The site on Lectin D from Penaeus posed a problem of mixed chemistry. A binder had to cover the greasy side chains of the target's Leu24, Pro25, Phe39, Trp50, Tyr53 and Tyr54 while accommodating its charged Glu37, Lys41 and Asp46 and the polar stretch from Asp76 to Ser80.

Target sequence: MALSLLLFVLGASTFATVDAACDLPFKVIGGRCFLVENFAKGAWADTNHWCGYYGATLAKLDDASVFAALVQEIKDSGISETFFWIGASDSAAEGNWVWLDGTPVAMGTPFWSLTGSSCTVQEPKGGTGQNCAALHPKRSYYFDDIGCTTQAGAICEKI

The starting design, an 83-residue helical minibinder: GLEETMEAKIKIYKKVEEVAKNATEEELVEKLVEIFNEYKKYFDDPEDVLRGMLDFAELINPEVVKDSKARMFKRLIERVKSQ

Structure prediction before any mutation:
Amino acid sequence: MALSLLLFVLGASTFATVDAACDLPFKVIGGRCFLVENFAKGAWADTNHWCGYYGATLAKLDDASVFAALVQEIKDSGISETFFWIGASDSAAEGNWVWLDGTPVAMGTPFWSLTGSSCTVQEPKGGTGQNCAALHPKRSYYFDDIGCTTQAGAICEKI
Amino acid sequence: GLEETMEAKIKIYKKVEEVAKNATEEELVEKLVEIFNEYKKYFDDPEDVLRGMLDFAELINPEVVKDSKARMFKRLIERVKSQ
């Protein structure tokens, strides 16, 4: 009885339906479909446009475990260090950070970097000139606000 | 501009998908160099392009690429730099 039930539960955990499948060239990362793009670099709006070529948008990194899995994938892939755009901006209302779908961006840890020698300066701290969010290669790919015309790679996500 | 670069990137993905499905390691290295040379004018950093192509080839044919990836990347770099 107990051994048969244990094998059934373990068998369920190996079903393909537990893992999301992704259309190529997207890869399953943290159970969602992402494409880490560094072939061509562009401004925030341009890279979002090109995510649209794949039927995707710049990523909505609203789950800490998914974000951690994505960062680990970037580090494991050996990709050259660069900023990667994500789908967050405060261009419509300064200081009001929203994803492309209009939902609010979670502020503070674990997503946004802390800076300064005592780790007391909480990002985002930029003014009207730094209205787009990117993964910062020198800050363990935590979020940072930078100027939207910065030439960066992109994280595309397909639902 | 960016439009041309992204169009080139989509074409690269389609070609790599075609060549990686049934290639041996040696065939894949040769075919990736050919694809790189066809599209290299659209990109600034050869290493990023070659790594991206090889990462995608691994997704298509892990049996050929997974355990040989570092060796294959070294060969790709060597061939491209010798041109």

The binder met this surface mainly with its first and third helices. All structures and outcomes described here were predicted by computer, and none was tested at the bench.

Trial 1 applied Leu2Arg + Glu3Lys + Met6Leu + Lys9Ile to the starting design. Leu2 had touched the target's Asp46 and Trp50, Met6 its Trp50 and Tyr54, and Lys9 its Phe39 and, through a salt bridge, Glu37; Glu3 had no steady partner. Computed binding went down, and the binder could not be placed reliably. Losing the salt bridge may have contributed.

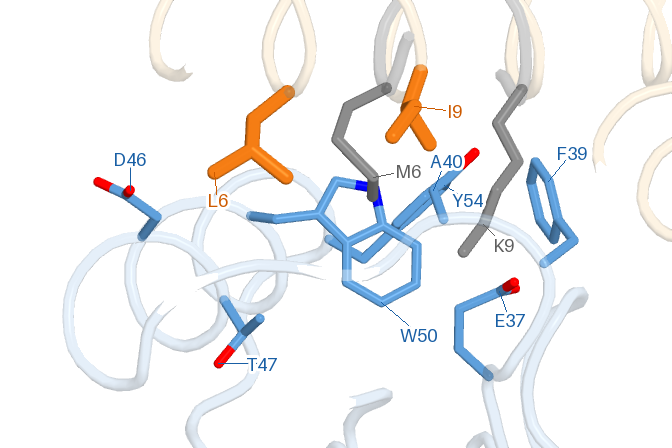
Lys9Ile and Met6Leu near the target's Glu37, Phe39 and Trp50, with old side chains gray, new ones orange and target residues blue. Only one of the repeated predictions is pictured each time, with dashes for its possible hydrogen bonds; the description keeps to bonds found in a majority of the models.

Trial 2 combined Thr5Leu + Glu7Leu + Lys9Phe + Tyr13Asn. Thr5 had grazed the target's Ala40, Glu7 had rested on Tyr53, Lys9 had paired with Glu37, and Tyr13 had lain against Pro25 and Tyr54. Again computed binding went down, with no dependable pose. Removing both a charge pair and a broad aromatic contact was a plausible cause.

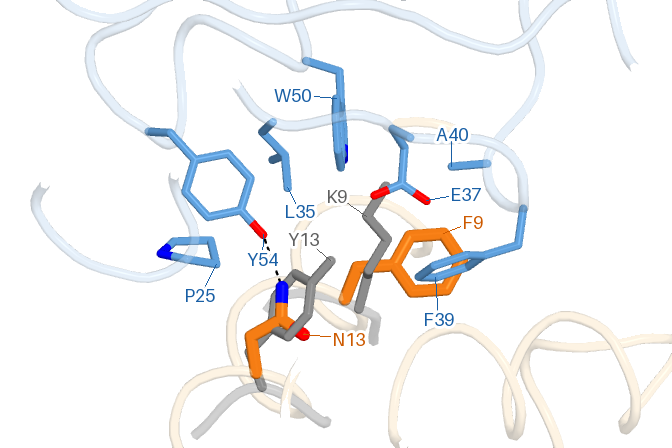
Lys9Phe and Tyr13Asn beside the target's Pro25, Glu37, Phe39 and Tyr54.

Trial 3 made Leu2Lys alone, where leucine had packed against the target's Asp46 and Trp50. Computed binding held level. The lysine formed a salt bridge with Asp46, apparently an even trade for the lost packing.

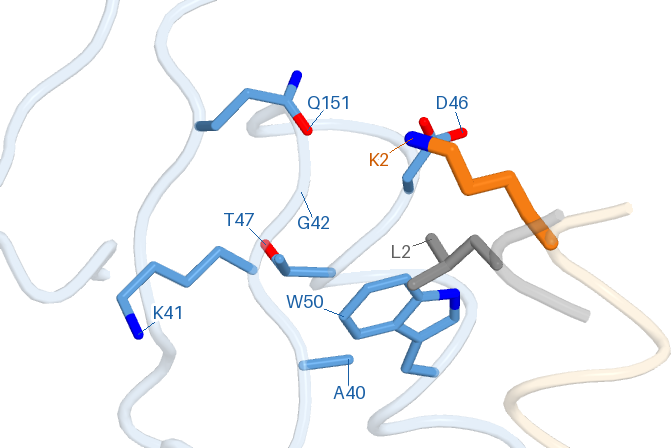
Leu2Lys near the target's Asp46 and Trp50.

Trial 4 introduced Leu2Ile + Ile12Leu + Gly52Ala + Leu59Met. Leu2 had met the target's Asp46 and Trp50, Ile12 had packed on Phe39, Gly52 had skimmed that ring, and Leu59 had touched Leu24. Computed binding stayed about the same. Ile2 and Leu12 kept the old partners, Ala52 settled against Phe39, and Met59 reached the target's Lys27 as well as Leu24. These conservative swaps seemed tolerated together, but the extra contacts brought no benefit.

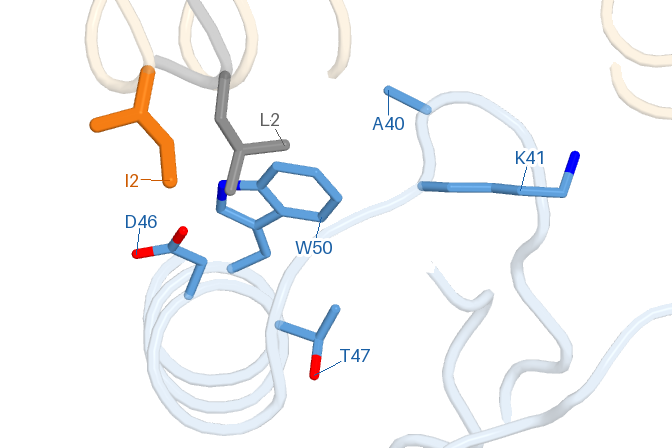
Leu2Ile beside the target's Asp46 and Trp50.

Trial 5 tested Lys9Arg + Pro46Asp + Arg51Gln + Phe56His. Lys9 had bridged to the target's Glu37, Arg51 had hydrogen-bonded to its Gly78 backbone, and Phe56 had covered Leu24 and Pro25; Pro46 had no regular contact. Computed binding went down and the pose became uncertain. Glutamine's shorter reach or histidine's polarity could have been responsible, though neither was tested alone.

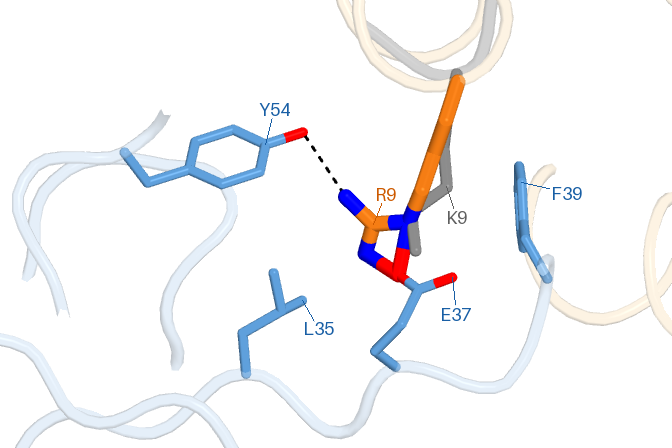
Lys9Arg near the target's Glu37 and Phe39.

Trial 6 was Met6Ile, at a residue that had leaned on the target's Trp50 and Tyr54. Computed binding was essentially unchanged. Isoleucine kept Trp50 and exchanged Tyr54 for Tyr53, suggesting that this aromatic patch accepted more than one shape.

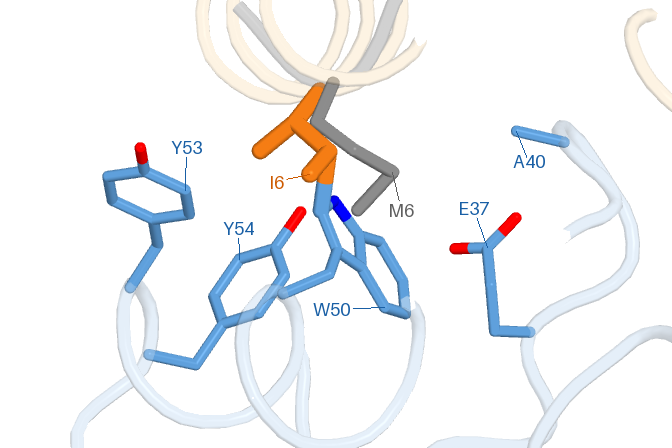
Met6Ile among the target's Trp50, Tyr53 and Tyr54.

Trial 7, still on the starting design, brought Leu2Ile + Met6Ala + Ala70Glu + Ser82Ala. Leu2 and Met6 had shared the target's Trp50, also touching Asp46 and Tyr54 respectively, while Ala70 and Ser82 had no steady contacts. Computed binding went up, and this became the running best. Ile2 added packing on the target's His49 and a backbone hydrogen bond to Trp50, while Ala6 touched Tyr53. The binder's Thr5 now met Trp50 and its Glu17 met Leu24, although its Asp48 lost a hydrogen bond to Ser80. The smaller alanine may have let the first helix reseat, but no single mutation could be credited.

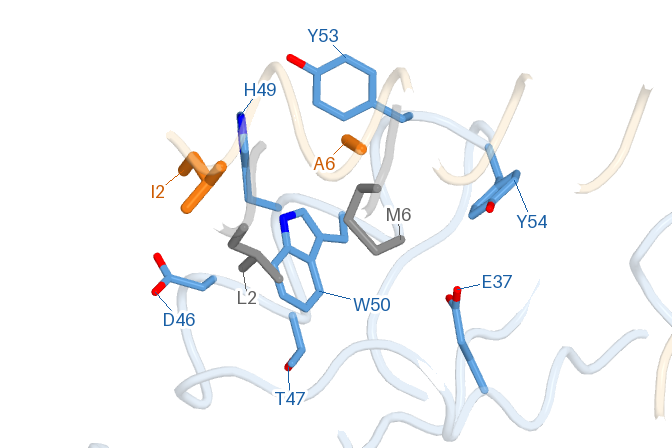
Leu2Ile and Met6Ala near the target's His49, Trp50 and Tyr53.

Trial 8 applied Ile10Ala to the new running best, trimming a side chain that had packed on the target's Tyr53 and Tyr54. There was little change in computed binding. Alanine only brushed Tyr54, but the binder's Glu3 gained a hydrogen bond to His49 and its Tyr13 reached Glu37, perhaps compensating. Ile10 was retained.

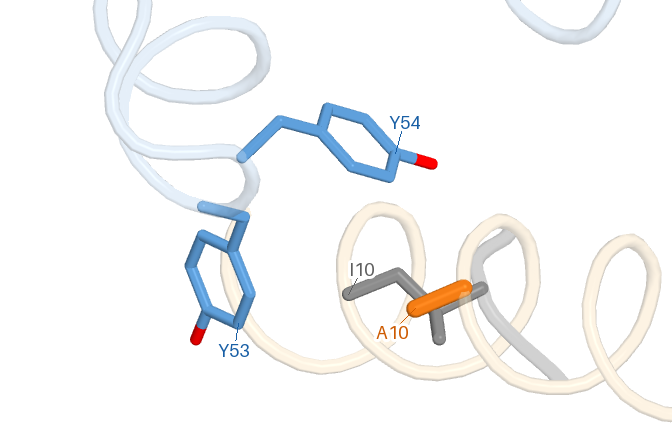
Ile10Ala beside the target's Tyr53 and Tyr54.

Trial 9 combined Ile2Thr + Glu17Leu + Asp48Glu + Val49Thr. Ile2 had sat against the target's Asp46, His49 and Trp50, Glu17 had touched Leu24, Asp48 had paired with Lys41, and Val49 had grazed Phe39. Computed binding went down sharply, leaving no trustworthy pose. Hydroxyls beside aromatic rings or a lengthened salt-bridge partner might have hurt, but their effects were inseparable.

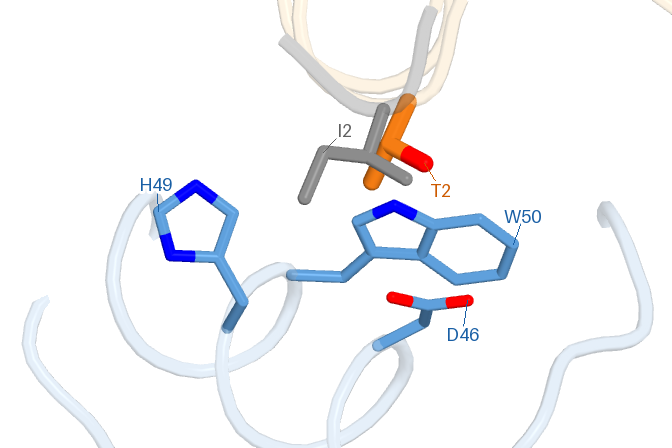
Ile2Thr near the target's Asp46, His49 and Trp50.

Trial 10 made Phe56Ile, replacing the ring that had covered the target's Leu24 and Pro25. This alone sent computed binding far down, and no convincing placement emerged. Being hydrophobic was apparently insufficient here: the patch probably needed the reach and flat face of a ring.

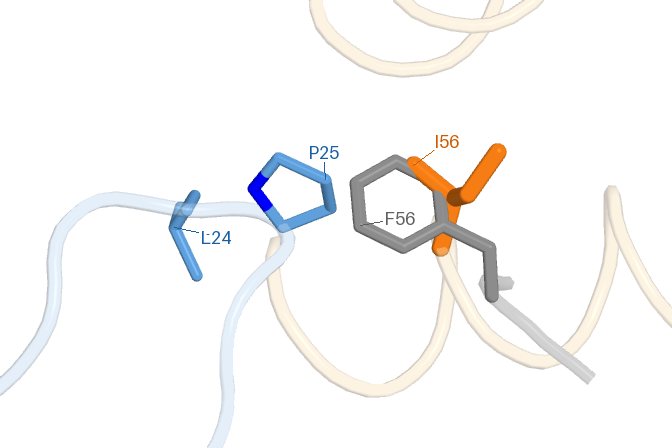
Phe56Ile beside the target's Leu24 and Pro25.

Trial 11 was Lys69Asp, in the fifth helix, where lysine had made only glancing contact with the target's Ser77. Computed binding went down. Asp69 found no steady partner, and the binder's Arg51 lost its hydrogen bond to Gly78, although its Met53 gained contact with Phe39. The charge reversal may have diverted Arg51 or been repelled by the target's Asp76.

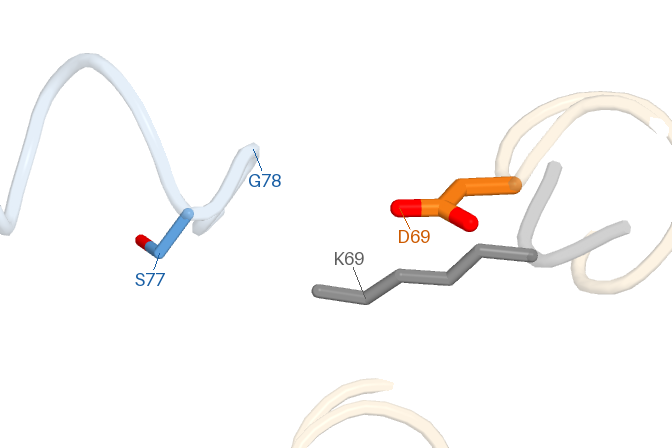
Lys69Asp near the target's Ser77 and Gly78.

Trial 12 introduced Ala6Lys + Tyr13Val + Arg51Tyr + Leu59Phe. Ala6 had touched the target's Tyr53, Tyr13 had spanned Pro25, Phe39 and Tyr54, Arg51 had bonded to Gly78, and Leu59 had packed on Leu24. Computed binding went down steeply, and the binder's position was unresolved. Shrinking Tyr13 and removing Arg51 were reasonable suspects, without proof against either.

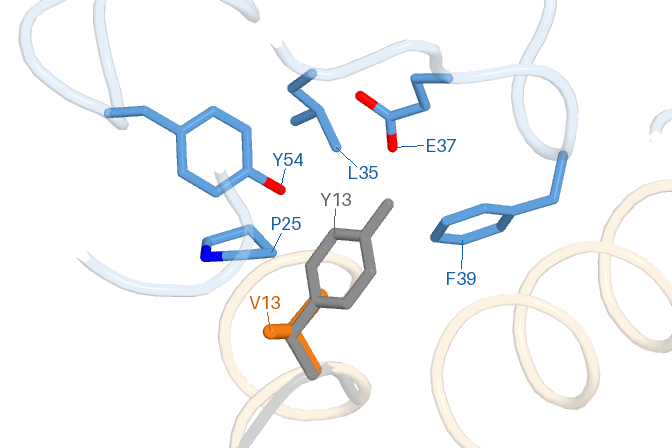
Tyr13Val, laid onto the earlier design's pose, near the target's Pro25, Phe39 and Tyr54.

Trial 13 made Thr5Ile, where threonine had rested on the target's Trp50. Computed binding went up by a large margin, giving a new running best. Ile5 packed on the same ring, while the binder's Asp48 touched Asn38 and regained its hydrogen bond to Ser80. Replacing a hydroxyl with hydrocarbon, while keeping the branched shape, probably suited the indole better. Leucine here had accompanied a decline in trial 2, but among three other mutations.

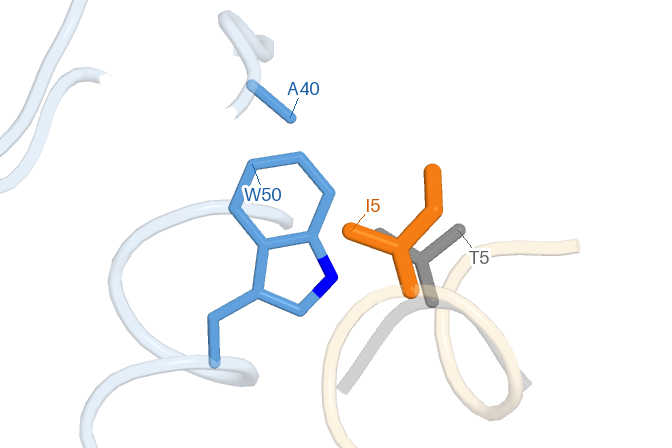
Thr5Ile beside the target's Ala40 and Trp50.

Trial 14 added Asp55Asn, at a residue that had only skimmed the target's Ser77 and Ile79. Computed binding went up substantially, and this became the running best. Asn55 packed on Ser77 and hydrogen-bonded to its backbone; the binder's Val49 settled on Phe39, while its Asp48 lost the Ser80 bond again. An amide can donate a hydrogen bond to a backbone carbonyl, which a charged aspartate cannot, and this likely explained the gain.

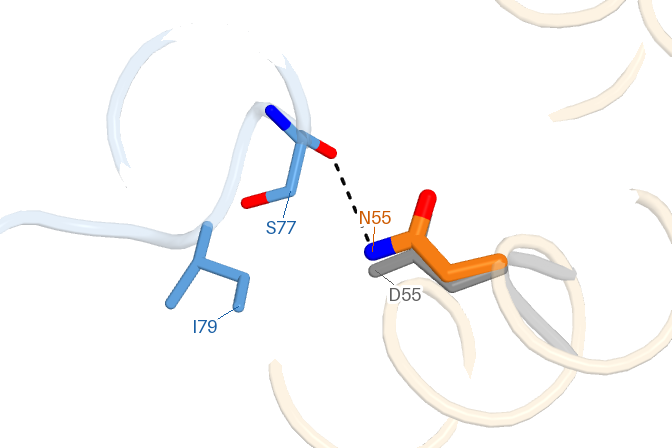
Asp55Asn near the target's Ser77 and Ile79.

Trial 15 tested Ile2Val, where isoleucine had contacted the target's Asp46, His49 and Trp50. Computed binding held steady. Valine kept the packing and backbone hydrogen bond with Trp50, suggesting that the other contacts were dispensable. Ile2 stayed.

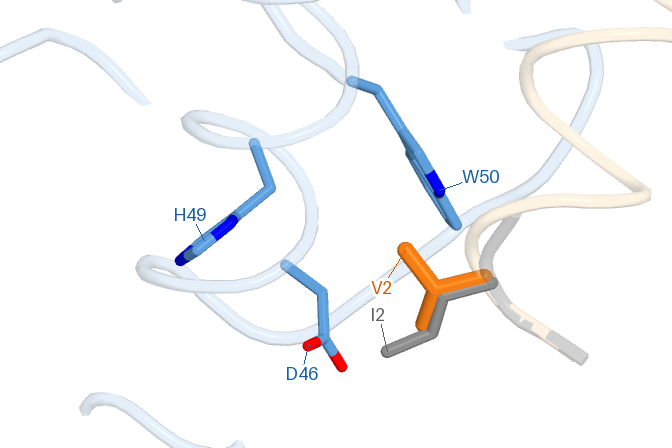
Ile2Val near the target's Asp46, His49 and Trp50.

The best design overall came from trial 14 and carried Leu2Ile + Thr5Ile + Met6Ala + Asp55Asn + Ala70Glu + Ser82Ala. Its interface was confidently modelled, and its computed binding was far above the start's.

Its sequence: GIEEIAEAKIKIYKKVEEVAKNATEEELVEKLVEIFNEYKKYFDDPEDVLRGMLNFAELINPEVVKDSKERMFKRLIERVKAQ

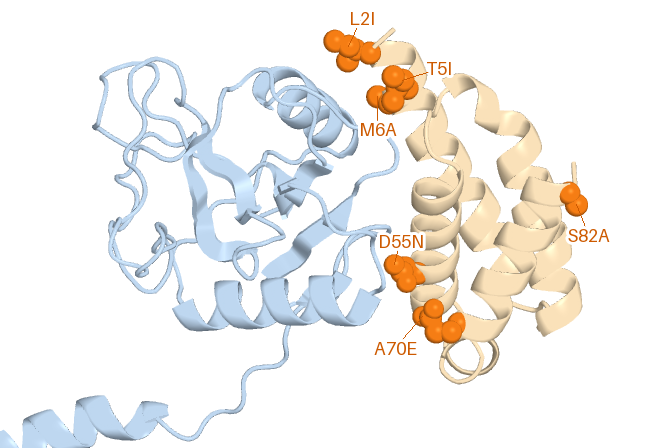
The final complex, with the target pale blue, the binder pale orange and side chains that differ from the start as orange spheres.

The predictions most clearly favored three binder side chains: a branched hydrocarbon at position 5 against the target's Trp50, a neutral hydrogen-bond donor at 55 facing its Ser77 backbone, and a phenylalanine ring at 56 over its Leu24 and Pro25. Positions 2, 6 and 10 tolerated some variation.

The favored design also kept Lys9 paired with the target's Glu37, Tyr13 across Pro25, Phe39 and Tyr54, Asp48 paired with Lys41, and Arg51 bonded to Gly78. Computed binding went down whenever these were changed, though always alongside other mutations. The predictions argued against acidic side chains at binder positions 55 and 69, near the target's Ser77, and against trading the ring at 56 for a smaller aliphatic group.